# A nanobody against a Flavobacterium DUF6265 protein

The binder covered a surface of the Flavobacterium DUF6265 domain-containing protein built mainly from strands, where aromatic and aliphatic side chains lay beside loops carrying charged and polar groups. All structures and binding outcomes here came from computation, not experiment.

Target: MKSHKLPLVIALVLACLASCKNNSSEKKFDKLEKLNWLVGNWEQKLPDGTLKETWTKQNDSTFSGDSYFITPKDTVHFESIKLTQRAEELTYNATVVGQNNDEPVQFKLTSDADNTFAFENPAHDYPQKITYKKINGTSLVATISGKQQGKPTSESYAMTKK

Starting nanobody: QVQLVESGGGLVQAGGSLRLSCGASGTTRDFFLMGWYRQASGKQRELVASILLSGAANYADSVKGRFTISRDNAKNTVYLQMNSLKPEDTAVYYCKARYASTGLPVAYWGQGTQVTVSS

This is the structural model for those sequences.
């Protein structure tokens, strides 16, 4: 009896090790990896200042973004962003300076077709949708949309990589 | 819900003055940038002046020395003092405010107020 139980325990340990090894070797962040092109420094000159957005790879599951508005007189850091994949879900988590008691607002990926990545939160005041479209390796269009003051609106930002 | 409401437009003779006001409601948060744009008939909308939360101001070359932008952060209000007005200042003047939301600097616009400068 004792010798039969020992082989079973070893087999269970080996099966657990094989399962853990397979999980660690095959774990992928495929939705976030489609956004590897986003990593870098992006900007657009506007009449009232320069929008700058910086993206870095924090780890395999998370990109960190930071948004700045630059004028001749000062630079304003207005937002931090985490793009995080957990299982099959990619989320855009925006923490705005001085808002929501430093708690992020979450938007979920709803589409990643045709180099266009859409993130949505229908419950948000405005915007309810954020879209990043890759134009090429150095050019993107970011769009915010939804209802603003009761009417459908949209605003686009054409940024170039520096 | 955020709303921007302009006031103070009207008809004025060349050389006169007007003071525009734009009040913001529907938020307790500060706009990091407020400003005035104008659009003359048949022209593109152009920046007139902008002001940061800190009070640092920027002006279009065409209005430097004549226009002064200011803000009252406690009232979420921006002002444009327009002196030495010229017929070419005739336009619809729009209030704009930039508010940080969701990774981009969301812009809110007022409905505009007409300024007409007669010669």
């Amino acid at each position: 009896m004792k010798s039969h139980k020992l082989p079973l325990v070893i087999a269970l340990v080996l099966a657990c090790l094989a399962s853990c090894k397979n999980n660690s070797s095959e774990k992928k962040f495929d939705k976030l990896e489609k956004l590897n092109w986003l990593v870098g420094n992006w900007e657009q000159k506007l009449p009232d200042g320069t929008l700058k957005e910086t993206w870095t790879k924090q780890n395999d599951s998370t990109f960190s973004g930071d948004s700045y508005f630059i004028t001749p007189k000062d630079t304003v850091h207005f937002e931090s962003i985490k793009l995080t994949q957990r299982a099959e879900e990619l989320t855009y988590n925006a923490t705005v300076v001085g808002q929501n008691n430093d708690e992020p607002v979450q938007f979920k990926l709803t589409s990643d077709a045709d180099n266009t990545f859409a993130f949505e939160n229908p419950a948000h005041d405005y915007p309810q949708k954020i879209t990043y479209k890759k134009i090429n390796g150095t050019s993107l269009v970011a769009t915010i949309s939804g209802k603003q003051q009761g009417k459908p609106t949209s605003e686009s930002y054409a940024m170039t990589k520096k | 819900q955020v709303q921007l409401v302009e006031s103070g437009g009207g008809l004025v003779q060349a050389g006169g003055s007007l003071r525009l006001s734009c009040g913001a409601s529907g938020t307790t948060r500060d706009f990091f940038l407020m400003g005035w744009y104008r659009q003359a008939s048949g022209k593109q909308r152009e920046l007139v002046a902008s002001i940061l939360l800190s009070g640092a101001a920027n002006y279009a070359d065409s209005v430097k020395g004549r226009f002064t932008i200011s803000r009252d952060n406690a009232k979420n209000t921006v002002y444009l003092q327009m002196n030495s007005l010229k017929p070419e200042d005739t336009a619809v003047y729009y209030c704009k405010a930039r508010y940080a939301s969701t990774g981009l600097p969301v812009a809110y616009w007022g409905q505009g107020t007409q300024v007409t400068v007669s010669s």

Residues are numbered sequentially along each chain, without an antibody numbering scheme. Mutations always refer to the binder.

## 1. Asp30 to Pro

Changing Asp30 to Pro in CDR1 improved predicted binding, and this variant became the current lead. Neither residue touched the target consistently, so direct contacts did not explain the gain. Proline may have stiffened the loop.

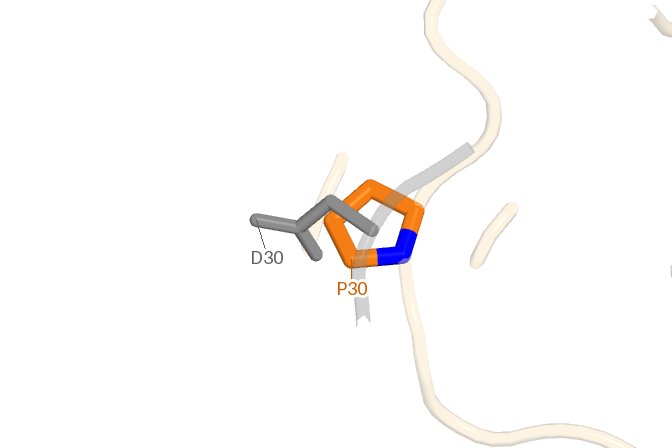
Asp30 to Pro, with no target residue near enough to draw; close-ups show the old side chain in gray, the new in orange and target residues in blue. Throughout, dashed lines are the polar contacts of just the one model drawn; only those that persist from model to model count as bonds in the text.

## 2. Ser101 to Asn

With Ser101 to Asn in CDR3, predicted binding was essentially unchanged, and the current lead stayed. Both small polar residues only grazed the target around Tyr126, Pro127 and Ile144.

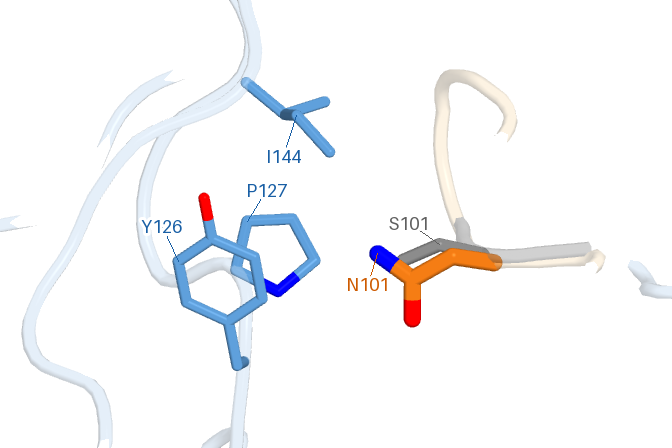
Ser101 to Asn beside target Tyr126, Pro127 and Ile144.

## 3. Leu104 to Ile

Leu104 to Ile in CDR3 was computed to be unfavorable and was dropped. Leucine lay against target Ala142, Thr143, Ile144 and Tyr157, whereas isoleucine held only Tyr157. Since the two are isomers, branching nearer the backbone probably spoiled the fit.

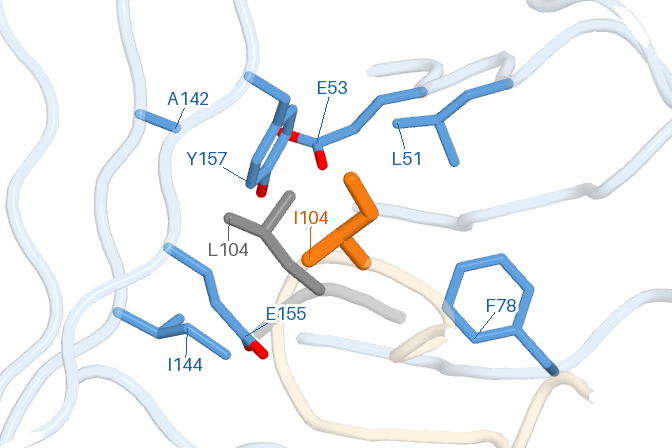
Leu104 to Ile among target residues including Ala142, Ile144 and Tyr157.

## 4. Arg98 to Phe

Predicted binding improved with Arg98 to Phe in CDR3, which joined the current lead. Arginine had formed a salt bridge with target Asp48, hydrogen-bonded to Tyr157 and rested on Phe69. Phenylalanine gave up the polar bonds and nestled against target Leu46, Phe69 and Tyr157. These largely hydrophobic surroundings apparently suited a ring better than a charge.

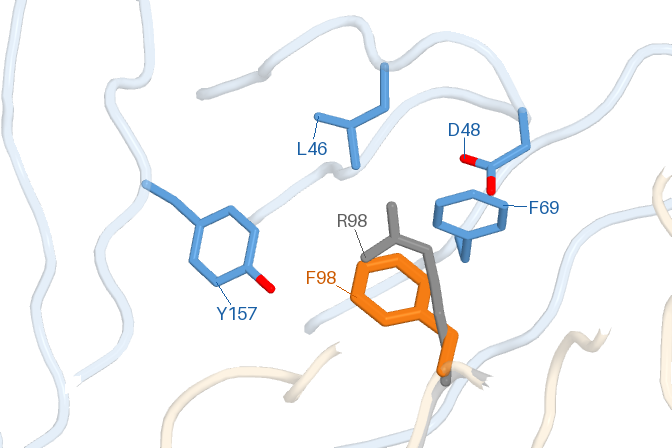
Arg98 to Phe with target Leu46, Asp48, Phe69 and Tyr157.

## 5. Ser54 to Asn

Ser54 to Asn in CDR2 left predicted binding about the same and was not kept. Either side chain donated a hydrogen bond to target Asp74, so the larger amide seemed to add little.

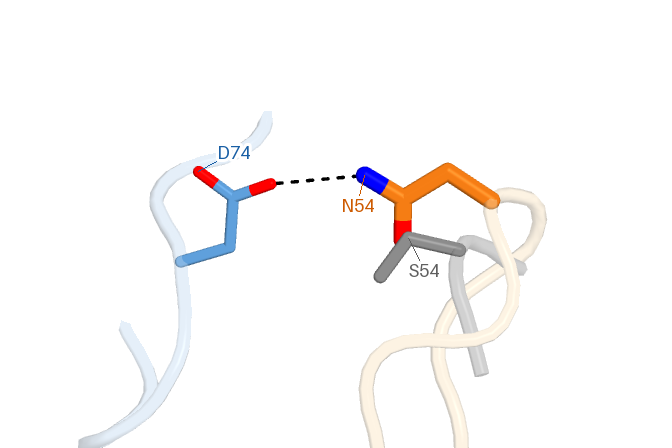
Ser54 to Asn next to target Asp74.

## 6. Leu52 to Ile, Ala100 to His, Pro105 to Asp

Combining Leu52 to Ile in CDR2 with Ala100 to His and Pro105 to Asp in CDR3 sharply reduced predicted binding, and the variant was discarded. No reliable bound arrangement emerged. In the current lead, Leu52 touched target Thr71, Asp74 and Val76, Ala100 sat against Phe78, and Pro105 met Leu51, Phe78 and Tyr157. Crowding by histidine or a charge amid nonpolar groups could have hurt, but the effects were inseparable.

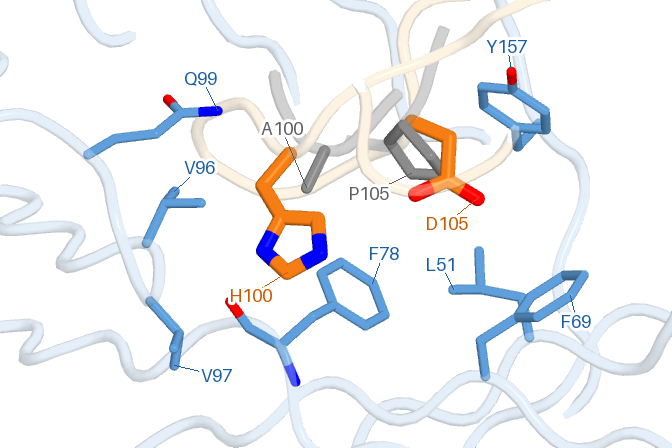
Pro105 to Asp and Ala100 to His near target Leu51, Phe78, Gln99 and Tyr157.

## 7. Phe32 to Lys

Phe32 to Lys in CDR1 was computed to be strongly unfavorable and was set aside. The ring had contacted target Phe69 and Phe78. Lysine kept Phe78, reached Val76 and hydrogen-bonded to the His77 backbone, but lost Phe69, while binder Phe98 parted from target Tyr157. A flexible, charged chain was probably a poor fit for this aromatic cluster.

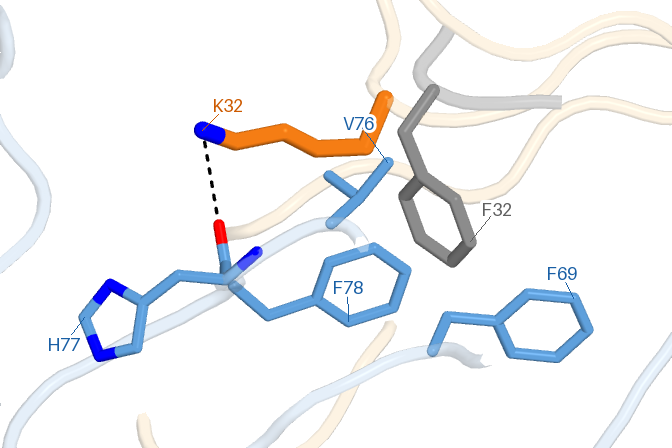
Phe32 to Lys with target Phe69, Val76, His77 and Phe78.

## 8. Leu33 to Met, Leu52 to Asn, Gly103 to Ile

Predicted binding was greatly reduced by Leu33 to Met, Leu52 to Asn and Gly103 to Ile, one in each CDR, and none was retained. Met33 kept target Phe69 but lost Asp48. Asn52 hydrogen-bonded to Asp74 but let go of Thr71 and Val76. Where glycine had offered only a backbone bond to target Glu79, Ile103 also pressed against Glu53, Trp55, Ser67, Ile81 and Tyr92. That bulk may have shifted the binder, whose framework lost touch with target Pro47, though no mutation could be singled out.

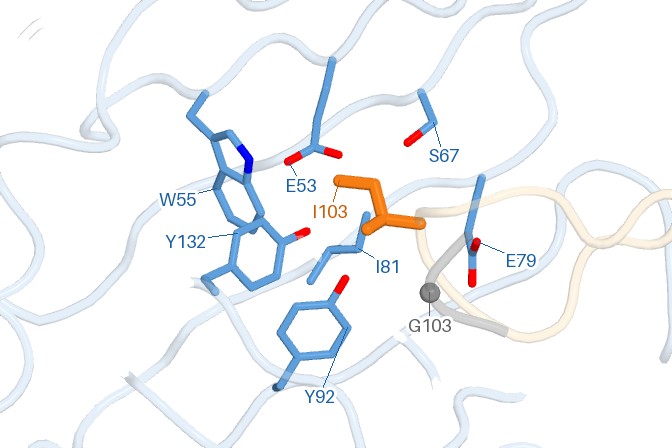
Gly103 to Ile among target residues including Glu53, Trp55, Glu79 and Tyr92.

## 9. Leu52 to Pro

Leu52 to Pro in CDR2 left predicted binding roughly unchanged, so the current lead stood. Proline kept target Asp74 but lost Thr71 and Val76, while binder Phe32 picked up Val76. Leucine's longer reach therefore appeared dispensable.

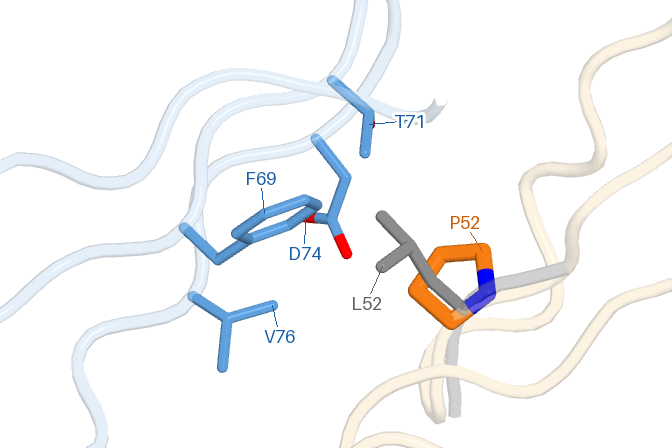
Leu52 to Pro near target Phe69, Thr71, Asp74 and Val76.

## 10. Leu33 to Pro, Ser50 to Gln, Ser101 to Thr

Leu33 to Pro in CDR1, Ser50 to Gln in CDR2 and Ser101 to Thr in CDR3 together greatly reduced predicted binding and went no further. Gln50 and Thr101 hydrogen-bonded to the backbone of target Asp48 and Tyr126, respectively, which the serines had only brushed. However, Pro33 kept Phe69 but lost Asp48, and framework Leu47 separated from target Pro47 and Asp48. Disrupted packing on that loop may have outweighed the new bonds.

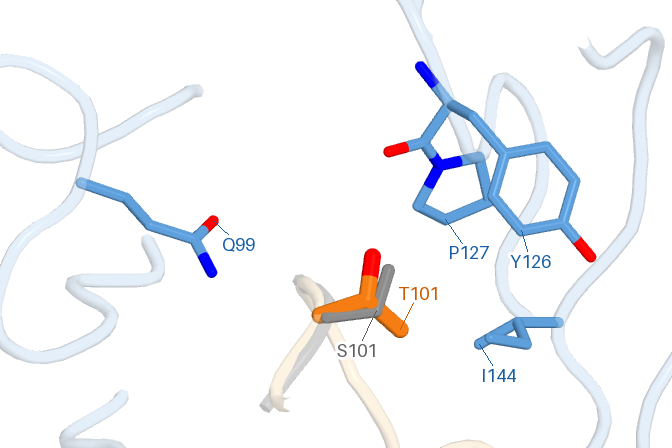
Ser101 to Thr near target Gln99, Tyr126, Pro127 and Ile144.

## 11. Phe32 to Tyr

Predicted binding was sharply reduced by Phe32 to Tyr in CDR1, so phenylalanine stayed. Tyrosine kept target Phe78, gained Val76 and hydrogen-bonded to the Val97 backbone, but left Phe69. Binder Phe98 again lost target Tyr157, suggesting that even an added hydroxyl disturbed neighboring packing.

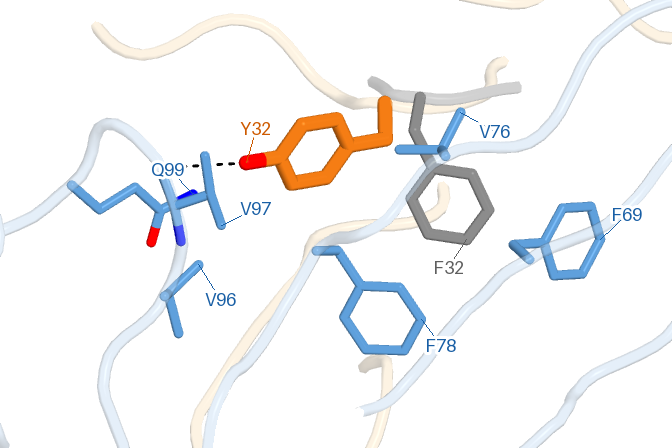
Phe32 to Tyr with target residues including Phe69, Val76, Phe78 and Val97.

## 12. Phe32 to Gly

The CDR1 mutation Phe32 to Gly was computed to be highly unfavorable and was not kept. The complex could not be modelled with confidence. Removing the ring presumably left a gap against target Phe69 and Phe78 and loosened the loop.

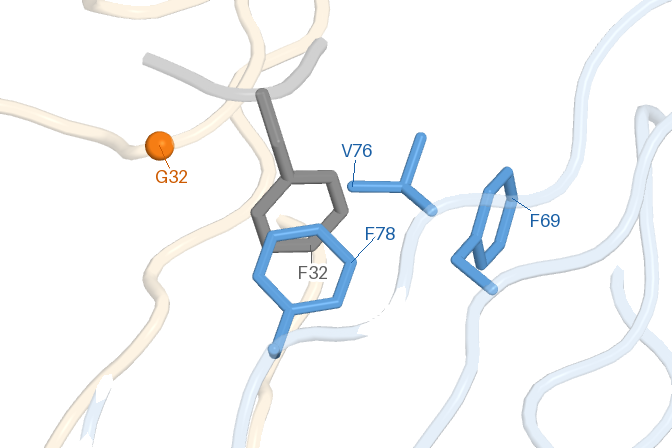
Phe32 to Gly beside target Phe69, Val76 and Phe78.

## 13. Asn58 to Asp, Tyr99 to Gln, Thr102 to Ala

Asn58 to Asp in CDR2, with Tyr99 to Gln and Thr102 to Ala in CDR3, improved predicted binding, and all three entered the current lead. Asn58 had made only glancing contact, whereas Asp58 rested on target Pro72 and formed a salt bridge with Lys73. Position 99 lost its hydrogen bond to target Gln99, which binder Arg29 now bonded instead. Ala102 preserved threonine's contact with target Phe107. The charge pairing was a plausible contributor, but it was never tested alone.

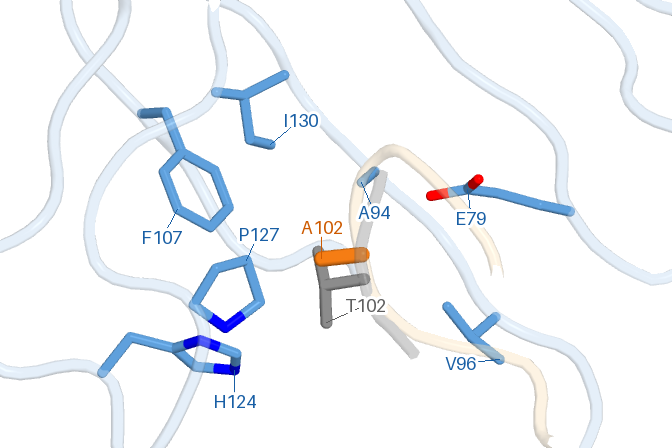
Thr102 to Ala among target residues including Val96, Phe107 and Pro127.

## 14. Leu33 to Gly

Leu33 to Gly in CDR1 reduced predicted binding, leaving the current lead in place. Leucine had spanned target Asp48 and Phe69, while glycine made no lasting contact. Binder Asp58 also lost target Lys73, and binder Phe98 lost Tyr157, so leucine may have helped seat the wider interface.

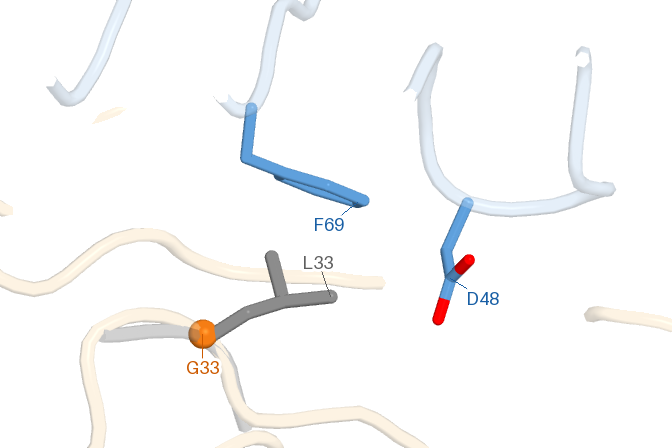
Leu33 to Gly with target Asp48 and Phe69.

## 15. Phe32 to Tyr

Applied to the updated lead, Phe32 to Tyr was computed to be unfavorable, though less severely than before, and was dropped. This time the ring kept both target Phe69 and Phe78, yet binder Phe98 again lost Tyr157 and the salt bridge to target Lys73 disappeared. The hydroxyl's cost seemed to fall on other contacts.

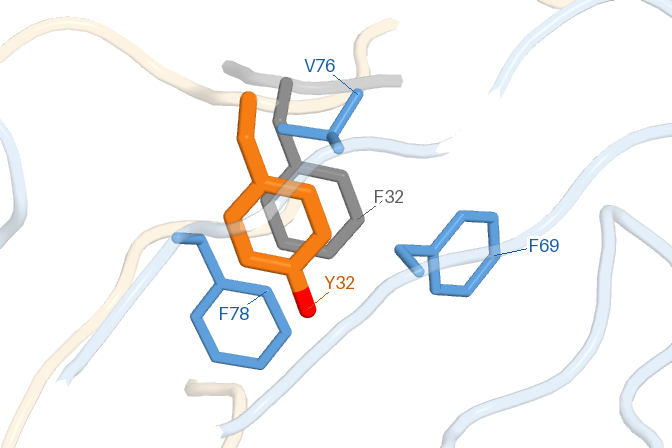
Phe32 to Tyr beside target Phe69, Val76 and Phe78.

## What the target wants from a binder

The best design was variant 13, carrying Asp30 to Pro, Asn58 to Asp, Arg98 to Phe, Tyr99 to Gln and Thr102 to Ala. Its interface was confidently modelled, and predicted binding was greatly improved over the start.

Final nanobody: QVQLVESGGGLVQAGGSLRLSCGASGTTRPFFLMGWYRQASGKQRELVASILLSGAADYADSVKGRFTISRDNAKNTVYLQMNSLKPEDTAVYYCKAFQASAGLPVAYWGQGTQVTVSS

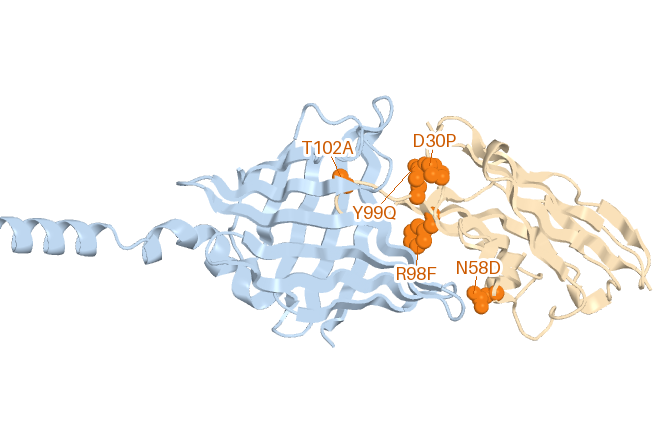
The final complex, with the target in pale blue, the binder in pale orange and side chains differing from the start as orange spheres.

The predictions favored closely fitted nonpolar side chains around target Phe69, Phe78 and Tyr157: phenylalanine at binder positions 32 and 98, and leucine at 33 and 104. Proline at 30 helped without steady target contact. Ala100, Gly103 and Pro105 were changed only in unfavorable combinations, so they were safest left alone.

On the polar side, the best model paired binder Tyr37 and Lys96 with target Asp48, Ser54 with Asp74, and Asp58 with Lys73. Binder positions 54 and 101 tolerated asparagine, and 52 tolerated proline. The predictions argued against charge, a hydroxyl or glycine at 32, glycine at 33 and isoleucine at 104, and against trading hydrophobic fit for an extra hydrogen bond.